The target is a predicted lipoprotein from Amycolatopsis xylanica with a conserved Yx(FWY)xxD motif, possibly just one domain of it: MWWRGDDPVAPIVVGGRAVQAPVTEQLSATPQVPPPAAKPAPSAPARIAAVRLPTLGNAVVDGDGAVLYRYDRDSARPSMSACVDACTRTWPPVLTAGTPVAVGIDPRLVGTIPRADGTWQVTLGGWPLYRNATASPGKWTGQGVSLTWFAVGPDGSENLNGLPASPTG

The starting design is an 85-residue minibinder: QRRRRPRRSNRRLTRSELEQLRFKMRLYISYYFPEGTPEFERHWREFLRRFNALAENADEDEIIDFIEDFADDVQAYAEREARRQ

Here is the predicted structure of the unmutated complex.
């Protein structure tokens, strides 16, 4: 075992801190190596559902009931995500293995895009979808953040309700 | 020696896109400070002054950077005021 899993690694962003890789590596190896914090790829299709919530209104949630968001710096046509690296710690992409399962949503509006790490992110109406890292079922803590993050309706359109982001208002 | 910067493709926002950003920011400020209050008017006037000056020459990335920063500052100010009360 020439590598220790607690070595510093590449910088990360807000919420986390930059982690520097050691200058070595070489070394040995058993294991696994490099990315100690890599998240595993999903093993099942993502699930998304249209719901109607108090105050926020029409929204889309994942299989845990967490509200999903889109980012205004992204693009829907072509579908492209501008949220990379450290951005994804605050806004984890909604990842899928295979075709997502959608409830109350026209499946022709649901798609996927590849991310640089080889995972696949769900899109709706062309817009890449994200969770917010502070998510709780029935809450929309990511709503309106930086005026560029918004919940989506069943067609991927931007939901401008529920500002500021707190269900208890 | 000039490098292309795809995310700064020199794209300028259209008048309609700029108007939509003004609408969204007005809505955002009004959720923290009701329209008609001095705090709403102060933030809204400062936003318009800086946003309109920036929009004369800035590309899309510069404008969106400003939008995110201004919105974050409004939220931070509102949160400090709520704790003070």
């Amino acid at each position: 075992m020439w590598w220790r899993g607690d070595d510093p690694v590449a910088p990360i962003v807000v919420g986390g801190r930059a982690v520097q890789a050691p200058v070595t590596e070489q070394l040995s190896a058993t294991p696994q190596v490099p990315p100690p914090a890599a998240k595993p790829a999903p093993s099942a299709p993502a699930r998304i559902a249209a719901v109607r919530l108090p105050t926020l209104g029409n929204a889309v949630v994942d299989g845990d009931g967490a509200v999903l968001y889109r980012y205004d710096r992204d693009s829907a046509r072509p579908s492209m995500s501008a949220c990379v690296d450290a951005c994804t710690r605050t806004w984890p992409p909604v990842l899928t293995a295979g075709t997502p399962v959608a409830v109350g949503i026209d499946p022709r509006l649901v798609g996927t895009i590849p991310r640089a790490d080889g995972t696949w992110q769900v899109t709706l109406g062309g817009w890449p979808l994200y969770r917010n890292a502070t998510a709780s079922p029935g809450k929309w803590t990511g709503q309106g953040v930086s005026l560029t993050w918004f919940a989506v309706g069943p067609d991927g359109s931007e939901n401008l309700n529920g500002l500021p982001a707190s269900p208890t208002g | 020696q000039r490098r292309r910067r795809p995310r700064r493709s020199n794209r300028r926002l259209t008048r309609s896109e700029l108007e939509q950003l003004r609408f969204k920011m007005r809505l955002y400020i009004s959720y923290y400070f009701p329209e008609g209050t001095p705090e709403f008017e102060r933030h809204w006037r400062e936003f318009l002054r800086r946003f309109n000056a920036l929009a004369e020459n800035a590309d899309e990335d510069e404008i969106i950077d400003f939008i995110e920063d201004f919105a974050d500052d409004v939220q931070a100010y509102a949160e400090r005021e709520a704790r003070r009360q």

The site is mostly loops, with the target's Y71 and F150 contributed by strands. Binder helix 1 covers a greasy patch formed by target L147, F150, L163 and P164, and pairs with the acidic D72 and E158. Helix 3 faces target Y71, R73, S146 and T148. All structures and binding outcomes here are computed predictions, with no experiment behind them. Changes always refer to the binder, and target residues are marked as such.

We begin in helix 1 with L27W+Y28N. L27 grazes target L160 and L163, while Y28 rests on target L147. The pair is predicted to impair binding severely. No reliable pose emerges, so there are no new contacts to read. A small polar asparagine would be a poor cover for a leucine, though the bulky tryptophan could also be responsible.

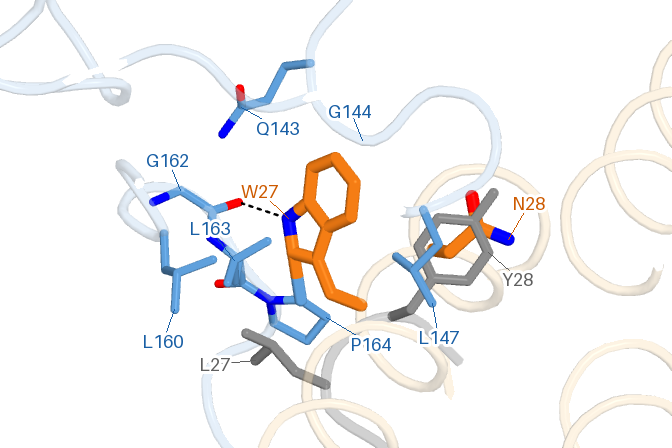
L27W+Y28N near target L147, L160 and L163, with old side chains in gray, new ones in orange and target residues in blue. Here and below, any dashes link polar atoms that lie close in one sampled model; only those that persist from model to model count as bonds in the text.

Y28W+I64Q alters the same tyrosine on target L147, along with a helix 3 isoleucine lying against target R73. The modelled interface deteriorates sharply. W28 reaches target G144 as well as L147, and Q64 still meets R73, but the pose shifts. Binder R8 picks up the target's R73 backbone, while E68 loses its hydrogen bond to target T148. The larger ring may be displacing the binder, although the glutamine cannot be excluded.

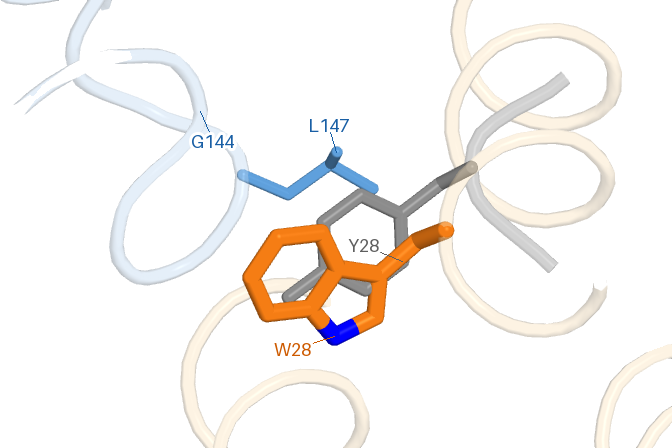
Y28W with target G144 and L147.

L21Y+Y31K stays within helix 1, where L21 has no stable partner and Y31 lies on target L163 and P164. This is predicted to improve binding, and it becomes the working design. The pose adjusts: Y21 hydrogen-bonds to target D72, K31 keeps contact with P164, and binder Y32 leaves that proline. A hydroxyl can engage a carboxylate as leucine cannot, but either change, or the new seating, could account for the gain.

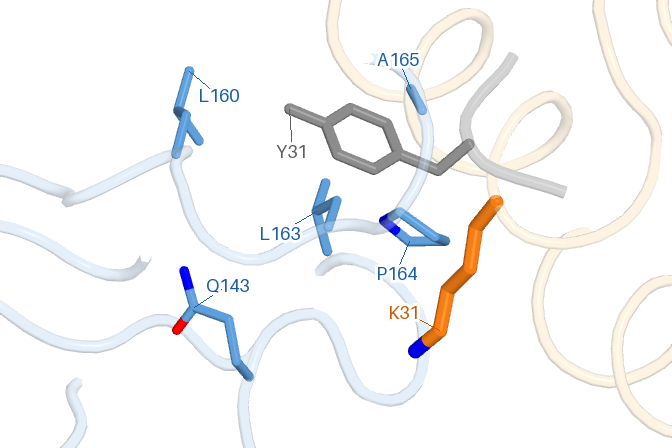
Y31K among target L160, L163, P164 and A165.

D65T+E68D addresses two acids on helix 3. Both form salt bridges with target R73, and E68 also hydrogen-bonds to target Y71 and T148 while leaning on S146 and T148. The result is a large predicted loss, without a dependable pose. Threonine removes a charge, and aspartate keeps its charge but is a methylene shorter, which may leave it unable to span those partners.

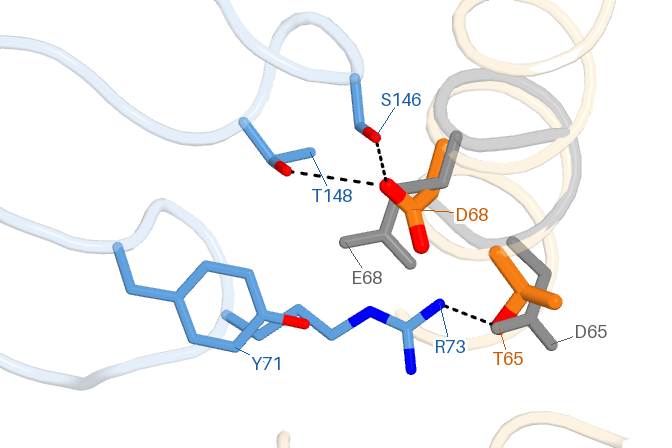
D65T+E68D with target Y71, R73, S146 and T148.

Q20K+S30I involves two helix 1 residues that make no lasting contact with the target. Predicted binding is essentially unchanged, and the working design stands. K20 forms a salt bridge with target E158 but also sits near the positive target R70, so attraction and repulsion may cancel. I30 finds no partner.

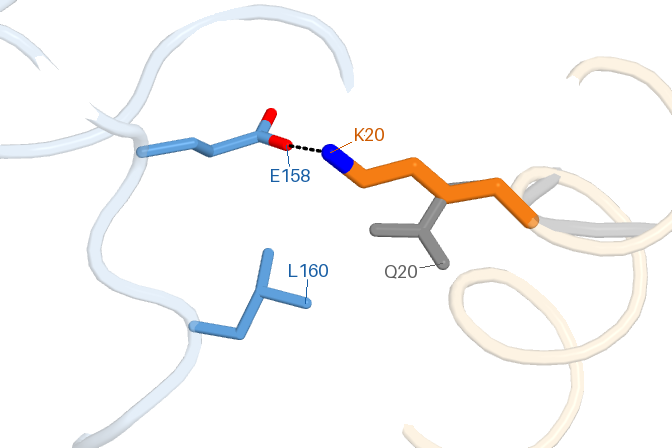
Q20K beside target E158 and L160.

In K24Q+Y28N, the lysine being replaced bridges target D72 and E158 and lays its aliphatic stem on target L147, F150 and L160. The tyrosine is its neighbor on L147. The modelled interface deteriorates badly, and the binder cannot be placed with confidence. Removing both the charge pairing and the aromatic cover is a plausible cause, though their shares cannot be separated.

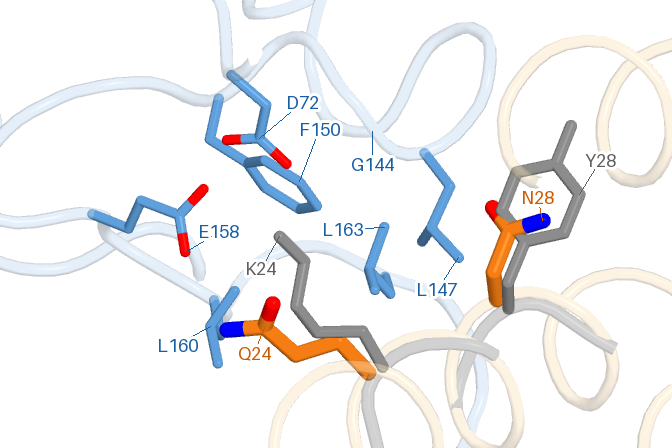
K24Q+Y28N laid onto the earlier design's pose, with target D72, L147, F150 and E158.

S30T+E68N combines the noncontacting S30 with the glutamate that links target Y71, R73, S146 and T148. A heavy predicted loss follows. T30 only brushes target P164. N68 hydrogen-bonds to target R73, T148 and the S146 backbone, but the salt bridge and the bond to Y71 are gone. Together with the aspartate design, this suggests that position 68 needs glutamate's reach and probably its charge.

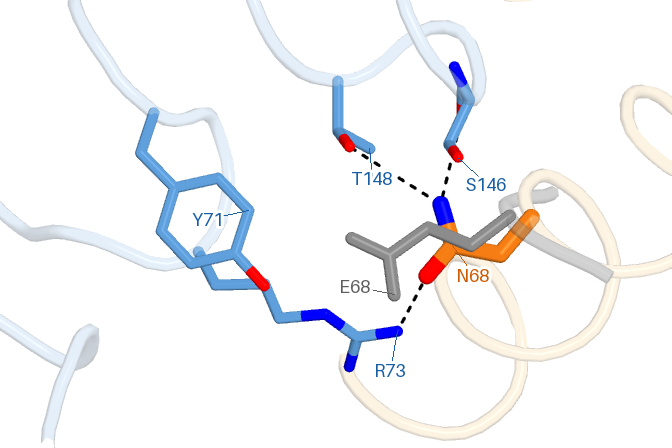
E68N with target Y71, R73, S146 and T148.

Y21H+L27R replaces the tyrosine bonded to target D72 and a leucine that skims target L163 and A165. It is predicted to impair binding greatly. The pose moves, H21 hardly reaches D72, and R27 hydrogen-bonds to the target's L160 backbone. Both arginine and tryptophan at 27 have now accompanied large losses, so long or bulky side chains may fit poorly here, though neither is tested alone.

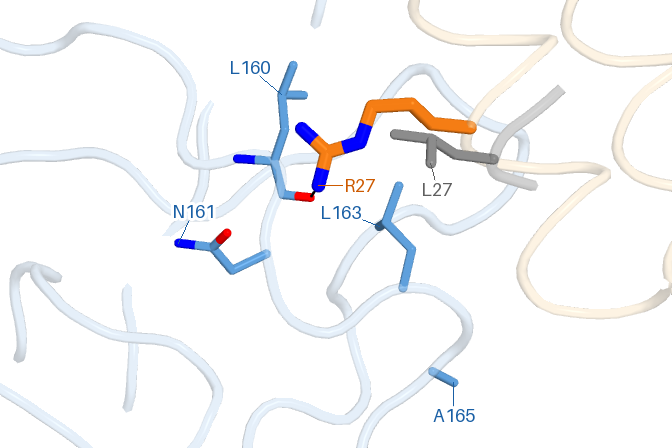
L27R near target L160, N161, L163 and A165.

K31Y+I64M restores the original tyrosine where K31 touches target P164, and puts methionine where I64 meets target R73. Predicted binding holds level, so neither change is kept. Y31 lies on target L163 and makes backbone hydrogen bonds to target S166, while M64 stays against R73. Both positions appear to have some latitude, and lysine at 31 looks less likely to explain the earlier gain by itself.

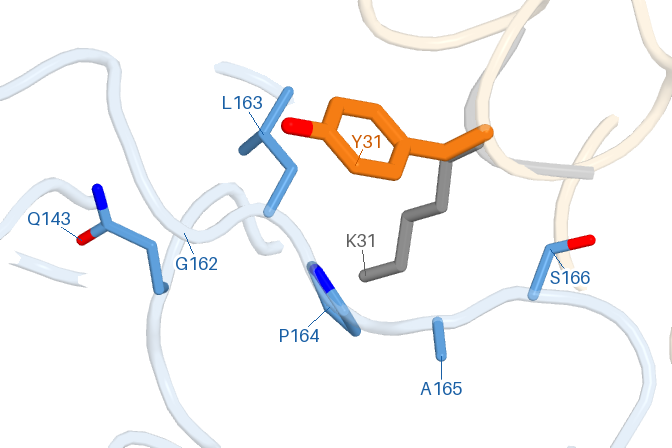
K31Y with target L163, P164 and S166.

Y32L+E60K changes one residue on each contacting helix, neither of which has a steady target contact in the working design. The modelled interface improves, and both changes are carried forward. L32 remains out of contact, but K60 lies along target R73 and hydrogen-bonds to the backbone of target D72, R73 and D74. Binder I64 now also reaches target T148. Lysine's amine suits backbone carbonyls, and removing a negative charge near two target aspartates may help too, although L32 could contribute indirectly.

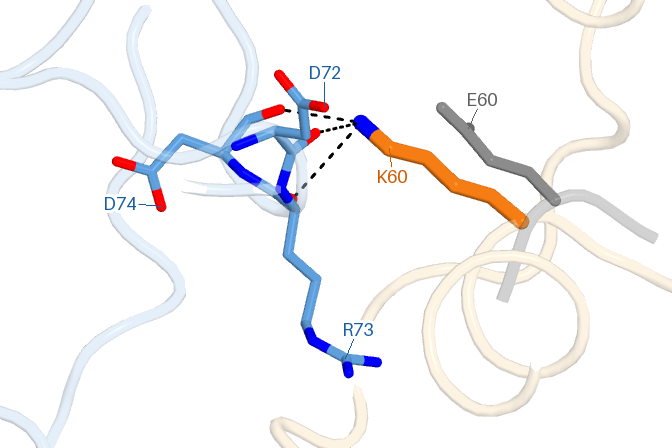
E60K beside target D72, R73 and D74.

K60F+I64L replaces that backbone-binding lysine and the isoleucine touching target R73 and T148. There is no appreciable change in predicted binding, and the working design stays. F60 and L64 both rest on R73, while the lysine's hydrogen bonds disappear, as does a backbone bond between binder D61 and target R73. Those bonds therefore seem replaceable. What lysine and phenylalanine share is contact with the arginine and the absence of glutamate's negative charge.

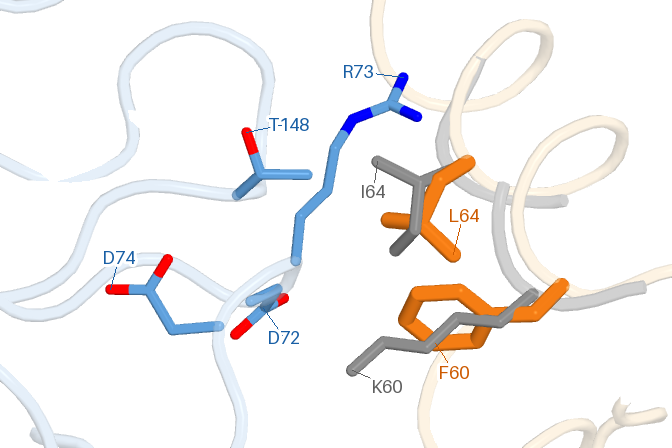
K60F+I64L with target D72, R73, D74 and T148.

D65Q+Q75L alters an aspartate paired with target R73 and a helix 3 glutamine that just reaches target A165. The predicted effect is neutral, and the pair is set aside. Q65 hydrogen-bonds to R73 and L75 has no stable contact. K60 loses its bond to the target's R73 backbone, and I64 leaves target T148. The charge at 65 appears dispensable, which points toward E68D as the likelier problem in D65T+E68D.

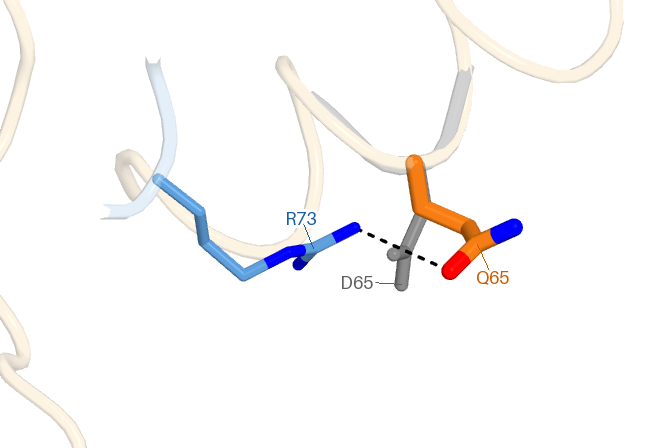
D65Q with target R73, the old binder laid onto the new pose.

With Q20W+I67A, the old glutamine lightly touches target E158 and L160, and the helix 3 isoleucine sits on target L147. Neither a predicted gain nor a loss results, so the working design remains. W20 hydrogen-bonds to E158 and covers L160, while A67 only skims target S146 and L147. Binder K24 and L27 gain contacts, and Y21, K60 and D61 give some up. Added burial in one place may offset its loss in another.

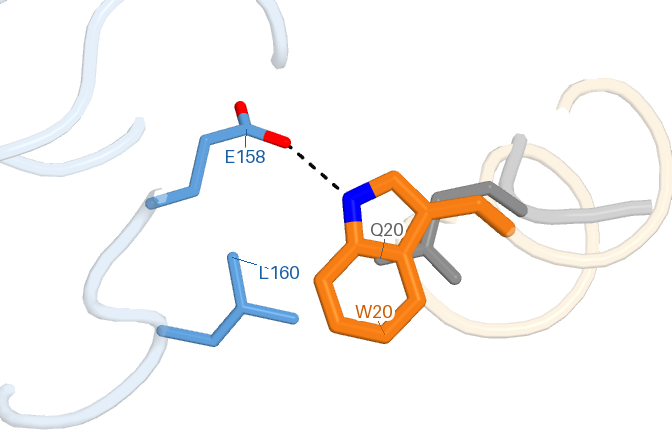
Q20W with target E158 and L160.

Y21N+L32Y exchanges the tyrosine that bonds to and rests on target D72, and restores tyrosine at the noncontacting position 32. The modelled interface fares about the same, and nothing is adopted. N21 scarcely meets D72, while Y32 returns to target P164. Either the hydrogen bond from position 21 matters little, or the proline contact compensates.

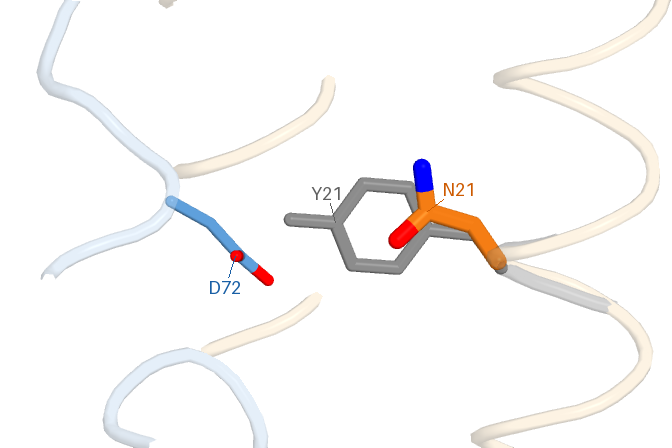
Y21N with target D72, the old binder laid onto the new pose.

K24Q+D72E revisits the lysine that bridges target D72 and E158. It also lengthens the binder's own D72, a helix 3 residue hydrogen-bonded to target S146. The predicted loss is large. E72 retains the S146 contacts. Q24 still touches target L147 and L160, but loses F150 and both salt bridges, and K60 and D61 lose backbone bonds involving target R73. Since position 72 keeps its role, the missing positive charge at 24 is the likelier cause.

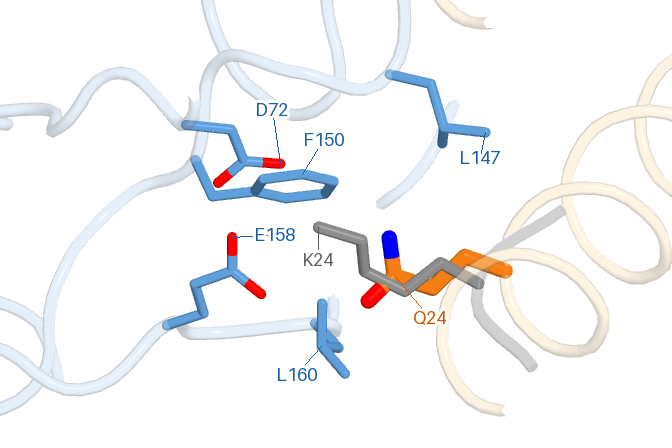
K24Q among target D72, L147, F150, E158 and L160.

R8F+Y21H changes a loop arginine that brushes target M80, together with the tyrosine on target D72. Predicted binding barely moves, and the working design is retained. F8 spreads over target R73, D74, M80, S81 and A82, while H21 touches D72 without a hydrogen bond. Binder R5 comes close to the like-charged target R73, perhaps offsetting the new packing, and I64 leaves target T148. Histidine's tolerability here casts more suspicion on L27R in the earlier pairing.

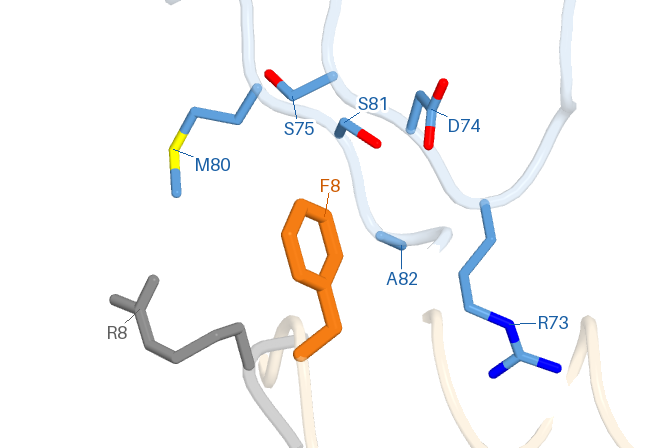
R8F with target R73, D74, M80, S81 and A82.

The best design overall carries L21Y+Y31K+Y32L+E60K. It is predicted to bind far better than the start, with a confidently modelled interface: QRRRRPRRSNRRLTRSELEQYRFKMRLYISKLFPEGTPEFERHWREFLRRFNALAENADKDEIIDFIEDFADDVQAYAEREARRQ

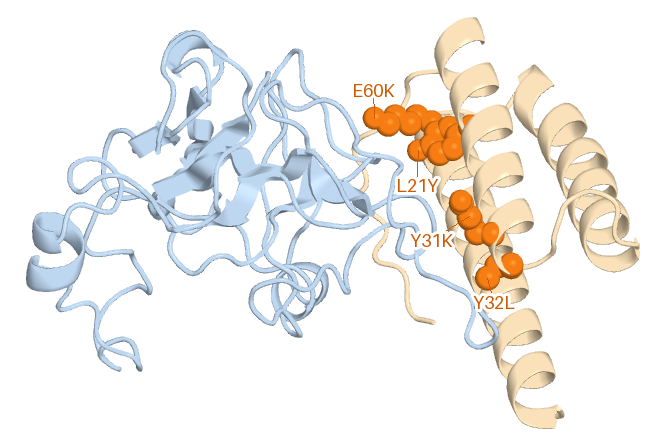
The final complex, with the target in pale blue, the binder in pale orange and side chains that differ from the start as orange spheres.

The predictions favor a binder anchored on both helices. On helix 1, that means lysine at 24, pairing with target D72 and E158 while its stem covers nearby hydrophobic residues, and tyrosine at 28, joining M25 on target L147. A modest hydrophobe such as leucine seems to suit 27. On helix 3, they favor glutamate at 68, long enough to link target Y71, R73 and T148, with D61 also pairing with R73 and binder D72 bonding to target S146.

Around these anchors there is more freedom. Position 60 does well with lysine or phenylalanine against target R73, position 64 accepts several aliphatic side chains, and 65 can be a neutral hydrogen-bonding residue. Tyrosine at 21 is a reasonable but replaceable partner for target D72. Since every change is tested in a pair, individual assignments remain inferences, but the predictions argue against neutralizing 24, shortening 68, putting asparagine or tryptophan at 28, or crowding 27 with arginine or tryptophan.